Tuning a nanobody against a fatty-acid binding protein domain

The target was a protein from Euteleosteomorpha containing a cytosolic fatty-acid binding domain: MERKIPDFAGTWKMKSSENFEELLKALETLSIRTFTSVRTTHWETDSKISCEQTLQKGEGPKTAWTREITNDGELILTMSADDVVCTRVYVRE

The starting binder was a 113-residue nanobody: QVQLVESGGGLVQPGRSLRLSCAASGYTIEIVSNAWYRQAPGKQRELVASINLAGLAQYADSVKGRFTISRDNGKNTVYLQMNSLKPEDTAVYYCNVDDDEYWGQGTQVTVSS

The two are predicted to dock like this:
């Protein structure tokens, strides 16, 4: 198969969203909103990129996200705060 | 083609407020991190505020409590509400999308008596 570099540009429309309200609740428990953070980005597969954001100072959940374009052309976005994971699926318009 | 257009800058007196807007086209902003940077004459560009995909916002110490980053995913637009402006906030403000990949041309904010 030909290797593809994902193209996240363009217009995406949300098809589904799971656990977003729980993610928002996890983020509302943050006690400090202003501090330095470090982001680490890596490719998990040819079509999936992940990023983690770790706080250098203060208290708050570890956040992470992944973006993946499936063979069917859908975008799967995962977002996490500690152990709470939200999954959203998008289609191109 | 991805395009970011900042607006809302201007000349204001100290203590006043401005709201900056960054309208995006060619990219859906809710699937990436968004940020505002600023650069004053003779200084390096600095991060002012960022908001990640999950909605977590972070701020530079110099603007904490005065500035608020937000976004309206339905309008594909990122905002920076700037309250209690100080002369030290004078700079060109840049919108950034996707971790330094896409940048607007900037909007000037001048805070002076």
């Amino acid at each position: 198969m030909e290797r593809k570099i994902p193209d996240f540009a363009g217009t995406w429309k949300m098809k589904s969203s799971e656990n977003f309200e729980e993610l928002l609740k996890a983020l509302e428990t943050l006690s400090i909103r202003t501090f330095t953070s470090v982001r680490t980005t890596h490719w998990e597969t040819d079509s999936k990129i992940s990023c983690e954001q770790t706080l250098q100072k203060g208290e708050g959940p570890k956040t992470a996200w992944t973006r993946e374009i499936t063979n069917d052309g859908e975008l799967i976005l995962t977002m996490s705060a500690d152990d709470v994971v939200c999954t959203r699926v998008y289609v191109r318009e | 083609q991805v395009q970011l257009v900042e607006s809302g800058g201007g000349l204001v007196q100290p203590g006043r407020s401005l709201r900056l807007s960054c309208a995006a086209s060619g990219y859906t902003i809710e699937i990436v991190s968004n940020a505002w940077y600023r650069q004053a004459p003779g200084k390096q560009r600095e991060l002012v505020a960022s908001i990640n995909l999950a909605g977590l916002a972070q701020y530079a110490d110099s603007v904490k409590g005065r500035f608020t980053i937000s976004r309206d995913n339905g309008k594909n637009t990122v905002y920076l509400q700037m309250n209690s402006l100080k002369p030290e906030d004078t700079a060109v403000y840049y919108c950034n999308v996707d971790d330094d990949e896409y940048w607007g041309q900037g909007t000037q904010v001048t805070v002076s008596s």

Residues are numbered sequentially along each chain, not by an antibody scheme. The site lay mostly on the target's strands and nearby loops, mixing hydrophobic side chains with arginines and backbone groups. The binder's CDR1 loop ran past target Phe8, Gly10 and Trp12 toward Tyr90, CDR2 met target Trp65, Leu77 and Met79, and CDR3 formed salt bridges with target Arg39 and Arg67. Every structure and outcome here is an in silico prediction, not a measurement.

1. The Y27F/T28Y variant was built from the starting design, and it was predicted to be a far weaker binder. In CDR1, Tyr27 had hydrogen-bonded to target Arg67, and Thr28 to the backbone of target Gly10 and Trp12. The variant could not be placed reliably, so its contacts were unknown. A bulky ring at 28 may not have fitted so close to the target's backbone, but the mutations could not be judged separately.

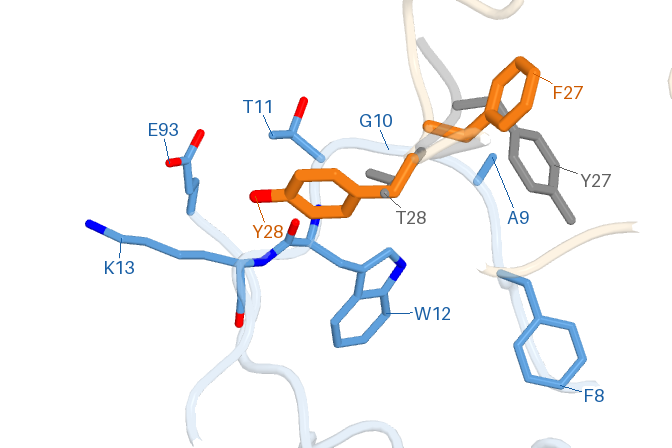
Y27F/T28Y laid onto the earlier pose near target Phe8, Gly10 and Trp12, with old side chains gray, new ones orange and target residues blue. These views use one predicted model apiece and draw its polar contacts as dashes; only those that persist from model to model count as bonds in the text.

2. With T28I alone, the modelled complex weakened. The binder's new isoleucine lay against target Trp12 and Tyr90, but the hydrogen bonds to target Gly10 and Trp12 disappeared. Isoleucine branches like threonine but has no hydroxyl, and extra hydrophobic contact apparently could not replace that polar attachment. The starting design stayed in place.

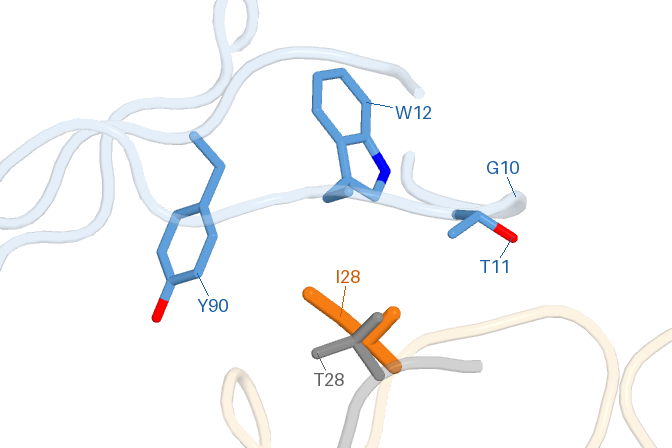
T28I beside target Gly10, Trp12 and Tyr90.

3. The S33P/A54P variant's predicted affinity improved over the start, making it the best design so far. In CDR1, Pro33 rested on target Arg39 where serine had made a hydrogen bond. In CDR2, Ala54 had only grazed the target, whereas Pro54 settled against target Thr63, Trp65 and Met79. Binder Asn52 also gained a hydrogen bond to target Gln53. Closer packing and stiffer loops may both have helped, though neither proline could take the credit alone.

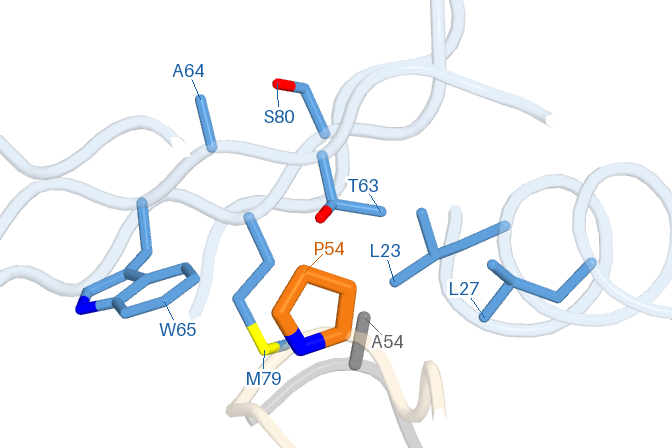
A54P among target Leu23, Thr63, Trp65 and Met79.

4. The I31S/L56W variant, built on that double-proline design, was the weaker binder in the prediction. In CDR1, Ile31 had sat among target Trp12, Leu75 and Tyr90, while serine touched only Leu77. In CDR2, Trp56 spread beyond leucine's contact with target Thr63 to Leu30, Gln53, Thr54 and Leu55. Putting a small polar residue in a hydrophobic patch was a plausible cost, but the tryptophan may have contributed too.

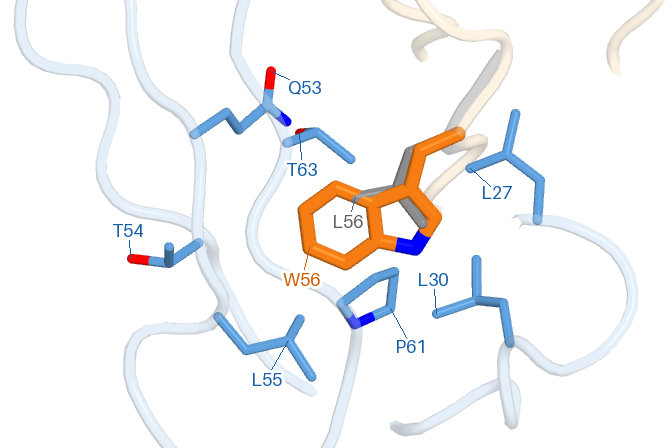
L56W near target Leu30, Gln53, Leu55 and Thr63.

5. After G26A, the computed complex held as before. This CDR1 position made a backbone-to-backbone hydrogen bond with target Gly10, and alanine preserved it. The added methyl group found no new partner, and the binder kept Gly26.

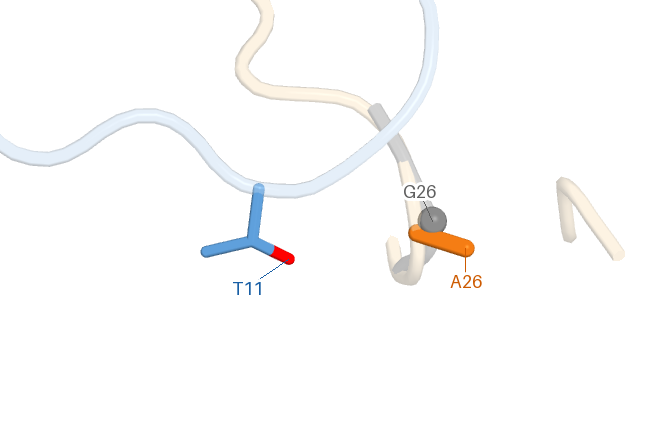
G26A next to target Thr11.

6. In silico, the P33G variant's affinity was on par with the best design so far. Glycine gave up the contact with target Arg39 and made no lasting replacement, while binder Tyr27 regained its hydrogen bond to target Arg67. The ring at 33 thus seemed dispensable, hinting that Pro54 mattered more in the earlier pair. Pro33 was nonetheless retained.

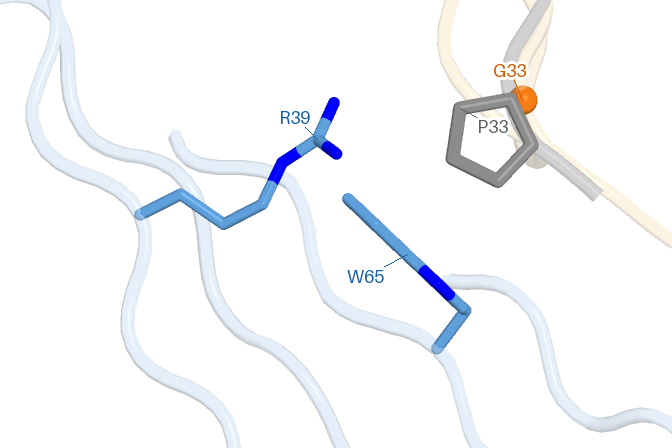
P33G near target Arg39 and Trp65.

7. The Y27W variant was predicted to bind neither more strongly nor more weakly. Tryptophan leaned on target Phe8 and Ala9 just as the binder's tyrosine had. The larger ring reached nothing new along this loop, and Tyr27 stayed.

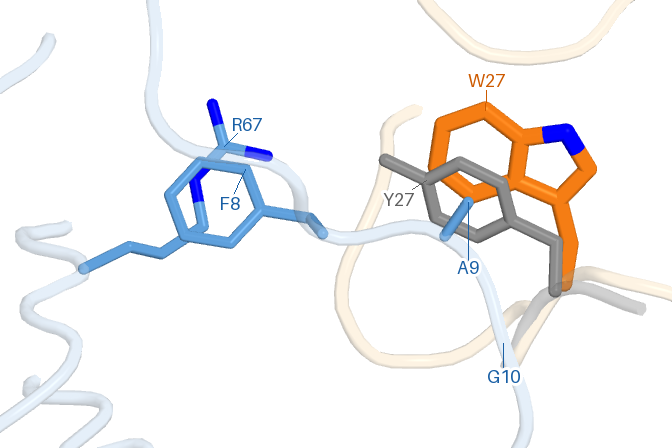
Y27W alongside target Phe8 and Ala9.

8. Owing to I31F, the predicted complex weakened. Phenylalanine kept isoleucine's contacts with target Trp12, Leu75 and Tyr90, but nearby binder Thr28 lost its hold on target Gly10 and Trp12. The patch seemed to have limited room, so that fitting a ring there pulled another part of CDR1 away.

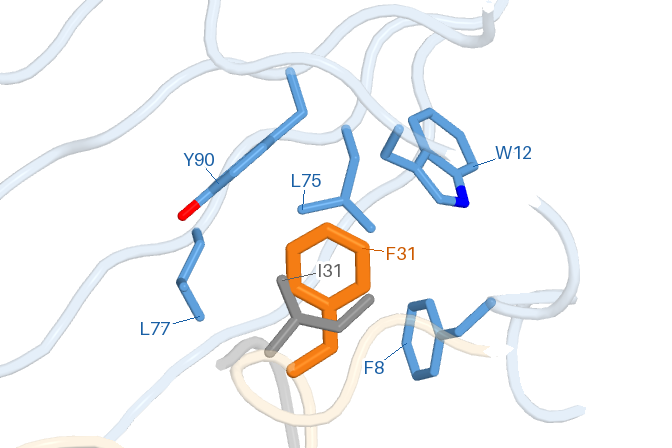
I31F among target Trp12, Leu75 and Tyr90.

9. The L53I variant's computed affinity matched that of the best design so far. Like leucine, this CDR2 isoleucine covered target Trp65, Leu77 and Met79, and it also reached Arg67. The hydrophobic surface evidently accepted either shape, and the mutation was not carried forward.

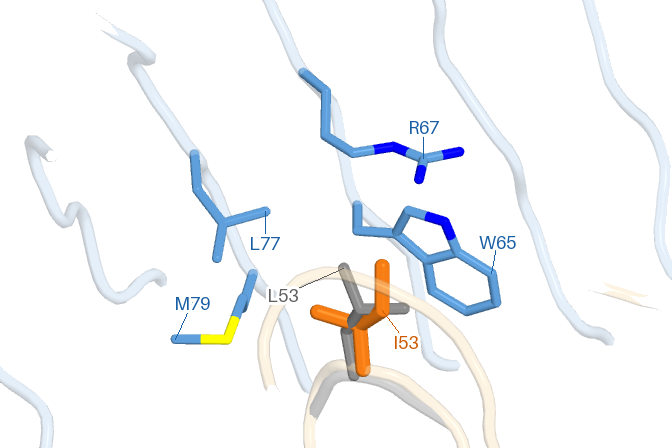
L53I against target Trp65, Arg67, Leu77 and Met79.

10. The Y27F/L53Y variant came out as a weaker predicted binder. Phe27 still met target Phe8 and Ala9, and Tyr53 still met target Trp65, Leu77 and Met79. The losses lay elsewhere: binder Glu30's salt bridge to target Arg88, and hydrogen bonds from binder Ile31 to target Arg67 and from binder Asn52 to target Thr63. Since position 27 had tolerated another ring, crowding at 53 was the likelier cause, though it was not tested alone.

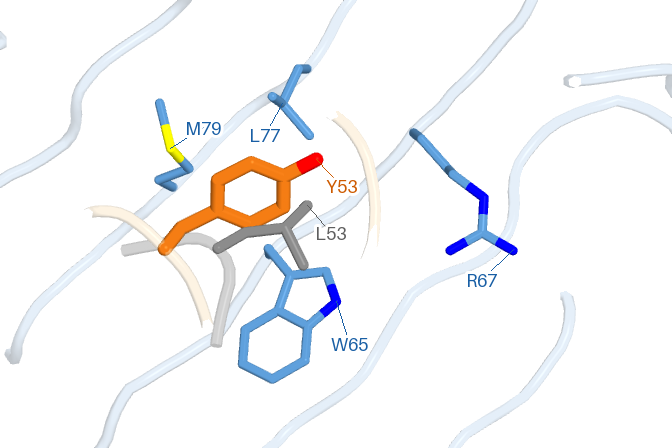
L53Y against target Trp65, Leu77 and Met79.

11. With Y27N, the modelled complex remained about as stable. Asparagine abandoned the ring's contacts with target Phe8 and Ala9 and only brushed Gly10. Binder Thr28 lost its backbone bond to target Gly10 but kept its hold on Trp12. An aromatic residue at 27 appeared unnecessary, although with nothing gained the tyrosine remained.

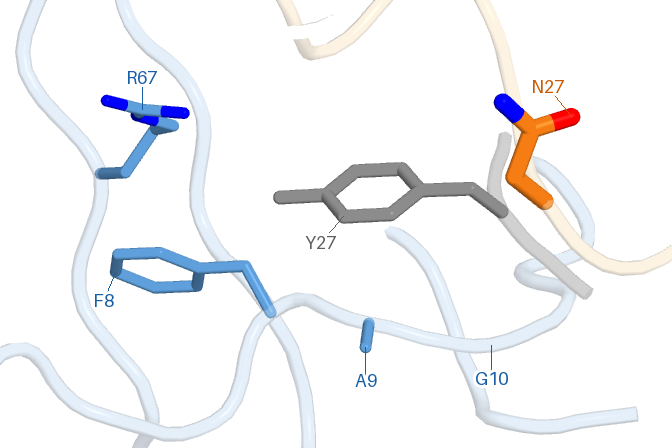
Y27N near target Phe8, Ala9 and Gly10.

12. In silico, the T28P variant's affinity declined relative to the best design so far. The binder's proline still touched target Trp12, but it had neither a hydroxyl nor a backbone NH, and the hydrogen bonds to target Gly10 and Trp12 were gone. Together with T28I, this suggested that position 28 needed to hydrogen-bond as well as fill space.

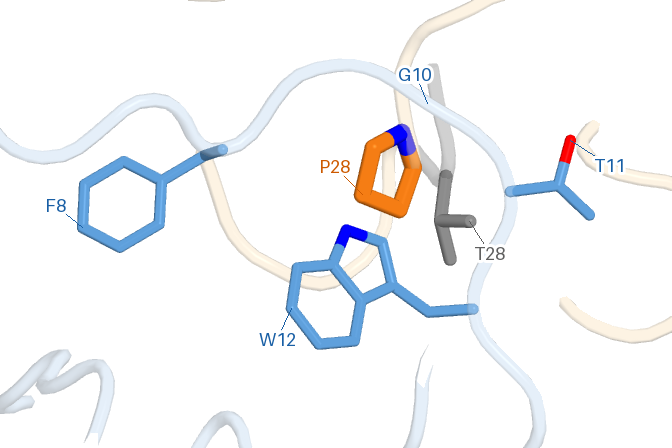
T28P beside target Gly10 and Trp12.

13. The Q58E variant was predicted to be the stronger binder and became the best design so far. In CDR2, Gln58 had hydrogen-bonded to target Ser37 and Gln53. Glutamate kept the Ser37 bond, added bonds to the backbone of target Thr36 and Ser37, and nestled against Thr34 and Phe35. A carboxylate is a good acceptor for backbone NH groups, which probably explains why it suited this loop without forming a salt bridge.

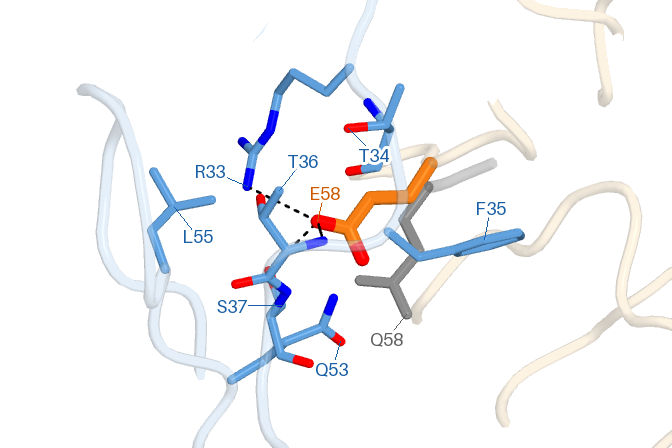
Q58E beside target Thr34, Phe35, Thr36 and Ser37.

14. G26S/P54Y, added to the Glu58 design, left the computed complex about as strong as before. Binder Ser26 kept the backbone bond to target Gly10. Tyr54 retained proline's partners, extended to target Leu27 and Ser80, and hydrogen-bonded to the backbone of Ala64 and Ser80. However, binder Ile31 lost touch with target Leu75 and its bond to Arg67. Gains and losses may have cancelled, and neither mutation was kept.

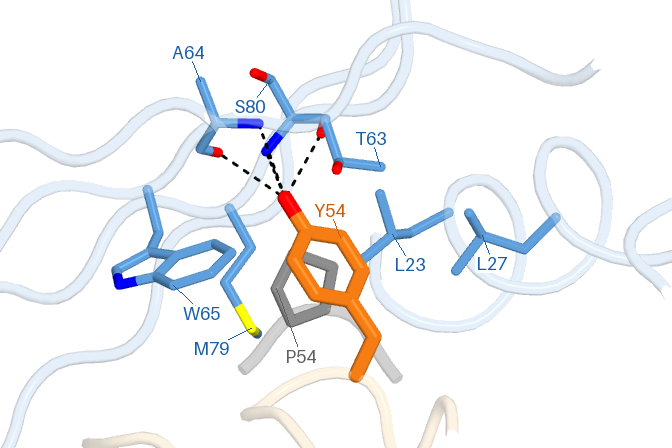
P54Y among target Leu23, Leu27, Ala64, Trp65 and Ser80.

15. The E58K variant's predicted affinity fell far below that of the best design so far. Lysine lost glutamate's hydrogen bonds to target Thr36 and Ser37 and made only glancing contact with Phe35 and Ser37. Its positively charged tip donates hydrogen bonds and cannot accept them, supporting the idea that this loop wanted an acceptor.

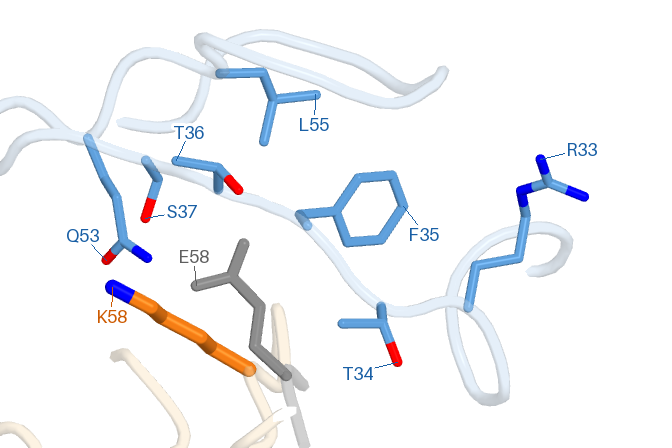
E58K near target Phe35, Thr36 and Ser37.

16. The L53P variant was built from the Glu58 design and was predicted to bind more strongly, becoming the best design so far. Proline kept target Trp65 and Met79 but let go of Leu77. Binder Ile31 now reached that leucine and, along with binder Val32, lay against target Arg67. The compact ring may have made room for CDR1 while stiffening CDR2 beside Pro54, though the contacts alone did not establish this.

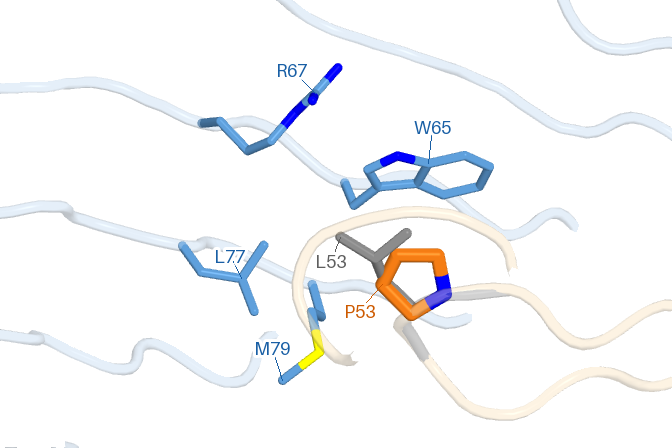
L53P near target Trp65, Leu77 and Met79.

17. Owing to P54F/E58Q, the modelled complex weakened sharply. Binder Phe54 added contacts with target Leu27, Ala64 and Ser80, but Gln58 kept only a hydrogen bond to target Ser37, losing the backbone bonds. Binder Asn52 also lost its bond to target Gln53, and binder Ile31 its contacts with target Arg67 and Leu77. Undoing Q58E probably accounted for part of the drop, but the phenylalanine's share was unknown.

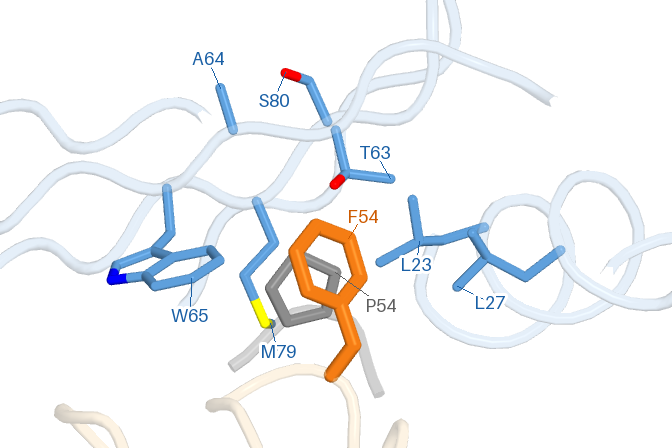
P54F among target Leu23, Leu27, Thr63, Trp65 and Met79.

18. The N52H variant's computed affinity declined relative to the best design so far. In CDR2, Asn52 had hydrogen-bonded to target Gln53 and Thr63, whereas histidine bonded to target Arg39 and Trp65 instead. Binder Pro33 lost contact with target Arg39, and binder Ile31 with target Arg67 and Leu77. Despite new salt bridges from binder Glu58 to target Arg39 and binder Asp98 to target Arg67, the small amide seemed the better fit.

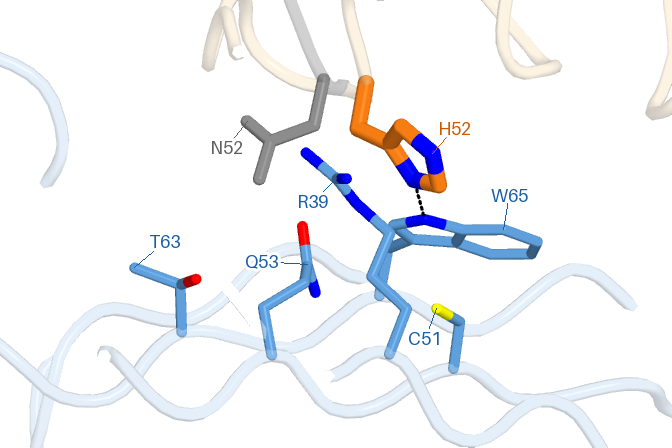
N52H among target Arg39, Gln53, Thr63 and Trp65.

The best design overall carried S33P/L53P/A54P/Q58E. It had a confidently modelled interface and was predicted to bind far better than the start.

Its sequence was: QVQLVESGGGLVQPGRSLRLSCAASGYTIEIVPNAWYRQAPGKQRELVASINPPGLAEYADSVKGRFTISRDNGKNTVYLQMNSLKPEDTAVYYCNVDDDEYWGQGTQVTVSS

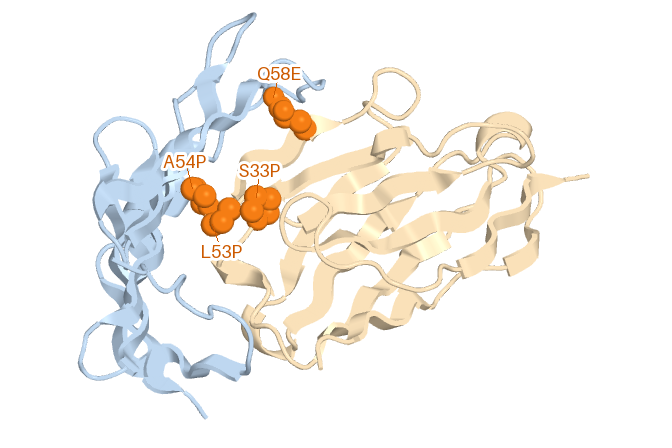
The whole final complex, with the target pale blue, the binder pale orange and the side chains that differ from the start as orange spheres.

Against this target, the predictions favor a binder that hydrogen-bonds to exposed backbone and covers the hydrophobic patches with compact side chains. In CDR1, that means threonine at 28 to bond with the backbone around target Trp12, and a medium-sized aliphatic residue such as isoleucine at 31 for target Leu75, Leu77 and Tyr90. Binder Glu30 and Asp99 paired with target Arg88 and Arg39, though neither was varied. Binder positions 26, 27 and 33 tolerated substitution.

In CDR2, the predictions favor asparagine at 52 to bridge target Gln53 and Thr63, prolines at 53 and 54 against target Trp65 and Met79, and glutamate at 58 facing the backbone of target Thr36 and Ser37. They argue against a nonpolar residue at 28, an aromatic ring at 31 and probably at 53, histidine at 52, and above all a positive charge at 58. Larger side chains often touched more of the target, but none of the aromatic substitutions gave a variant with better predicted binding.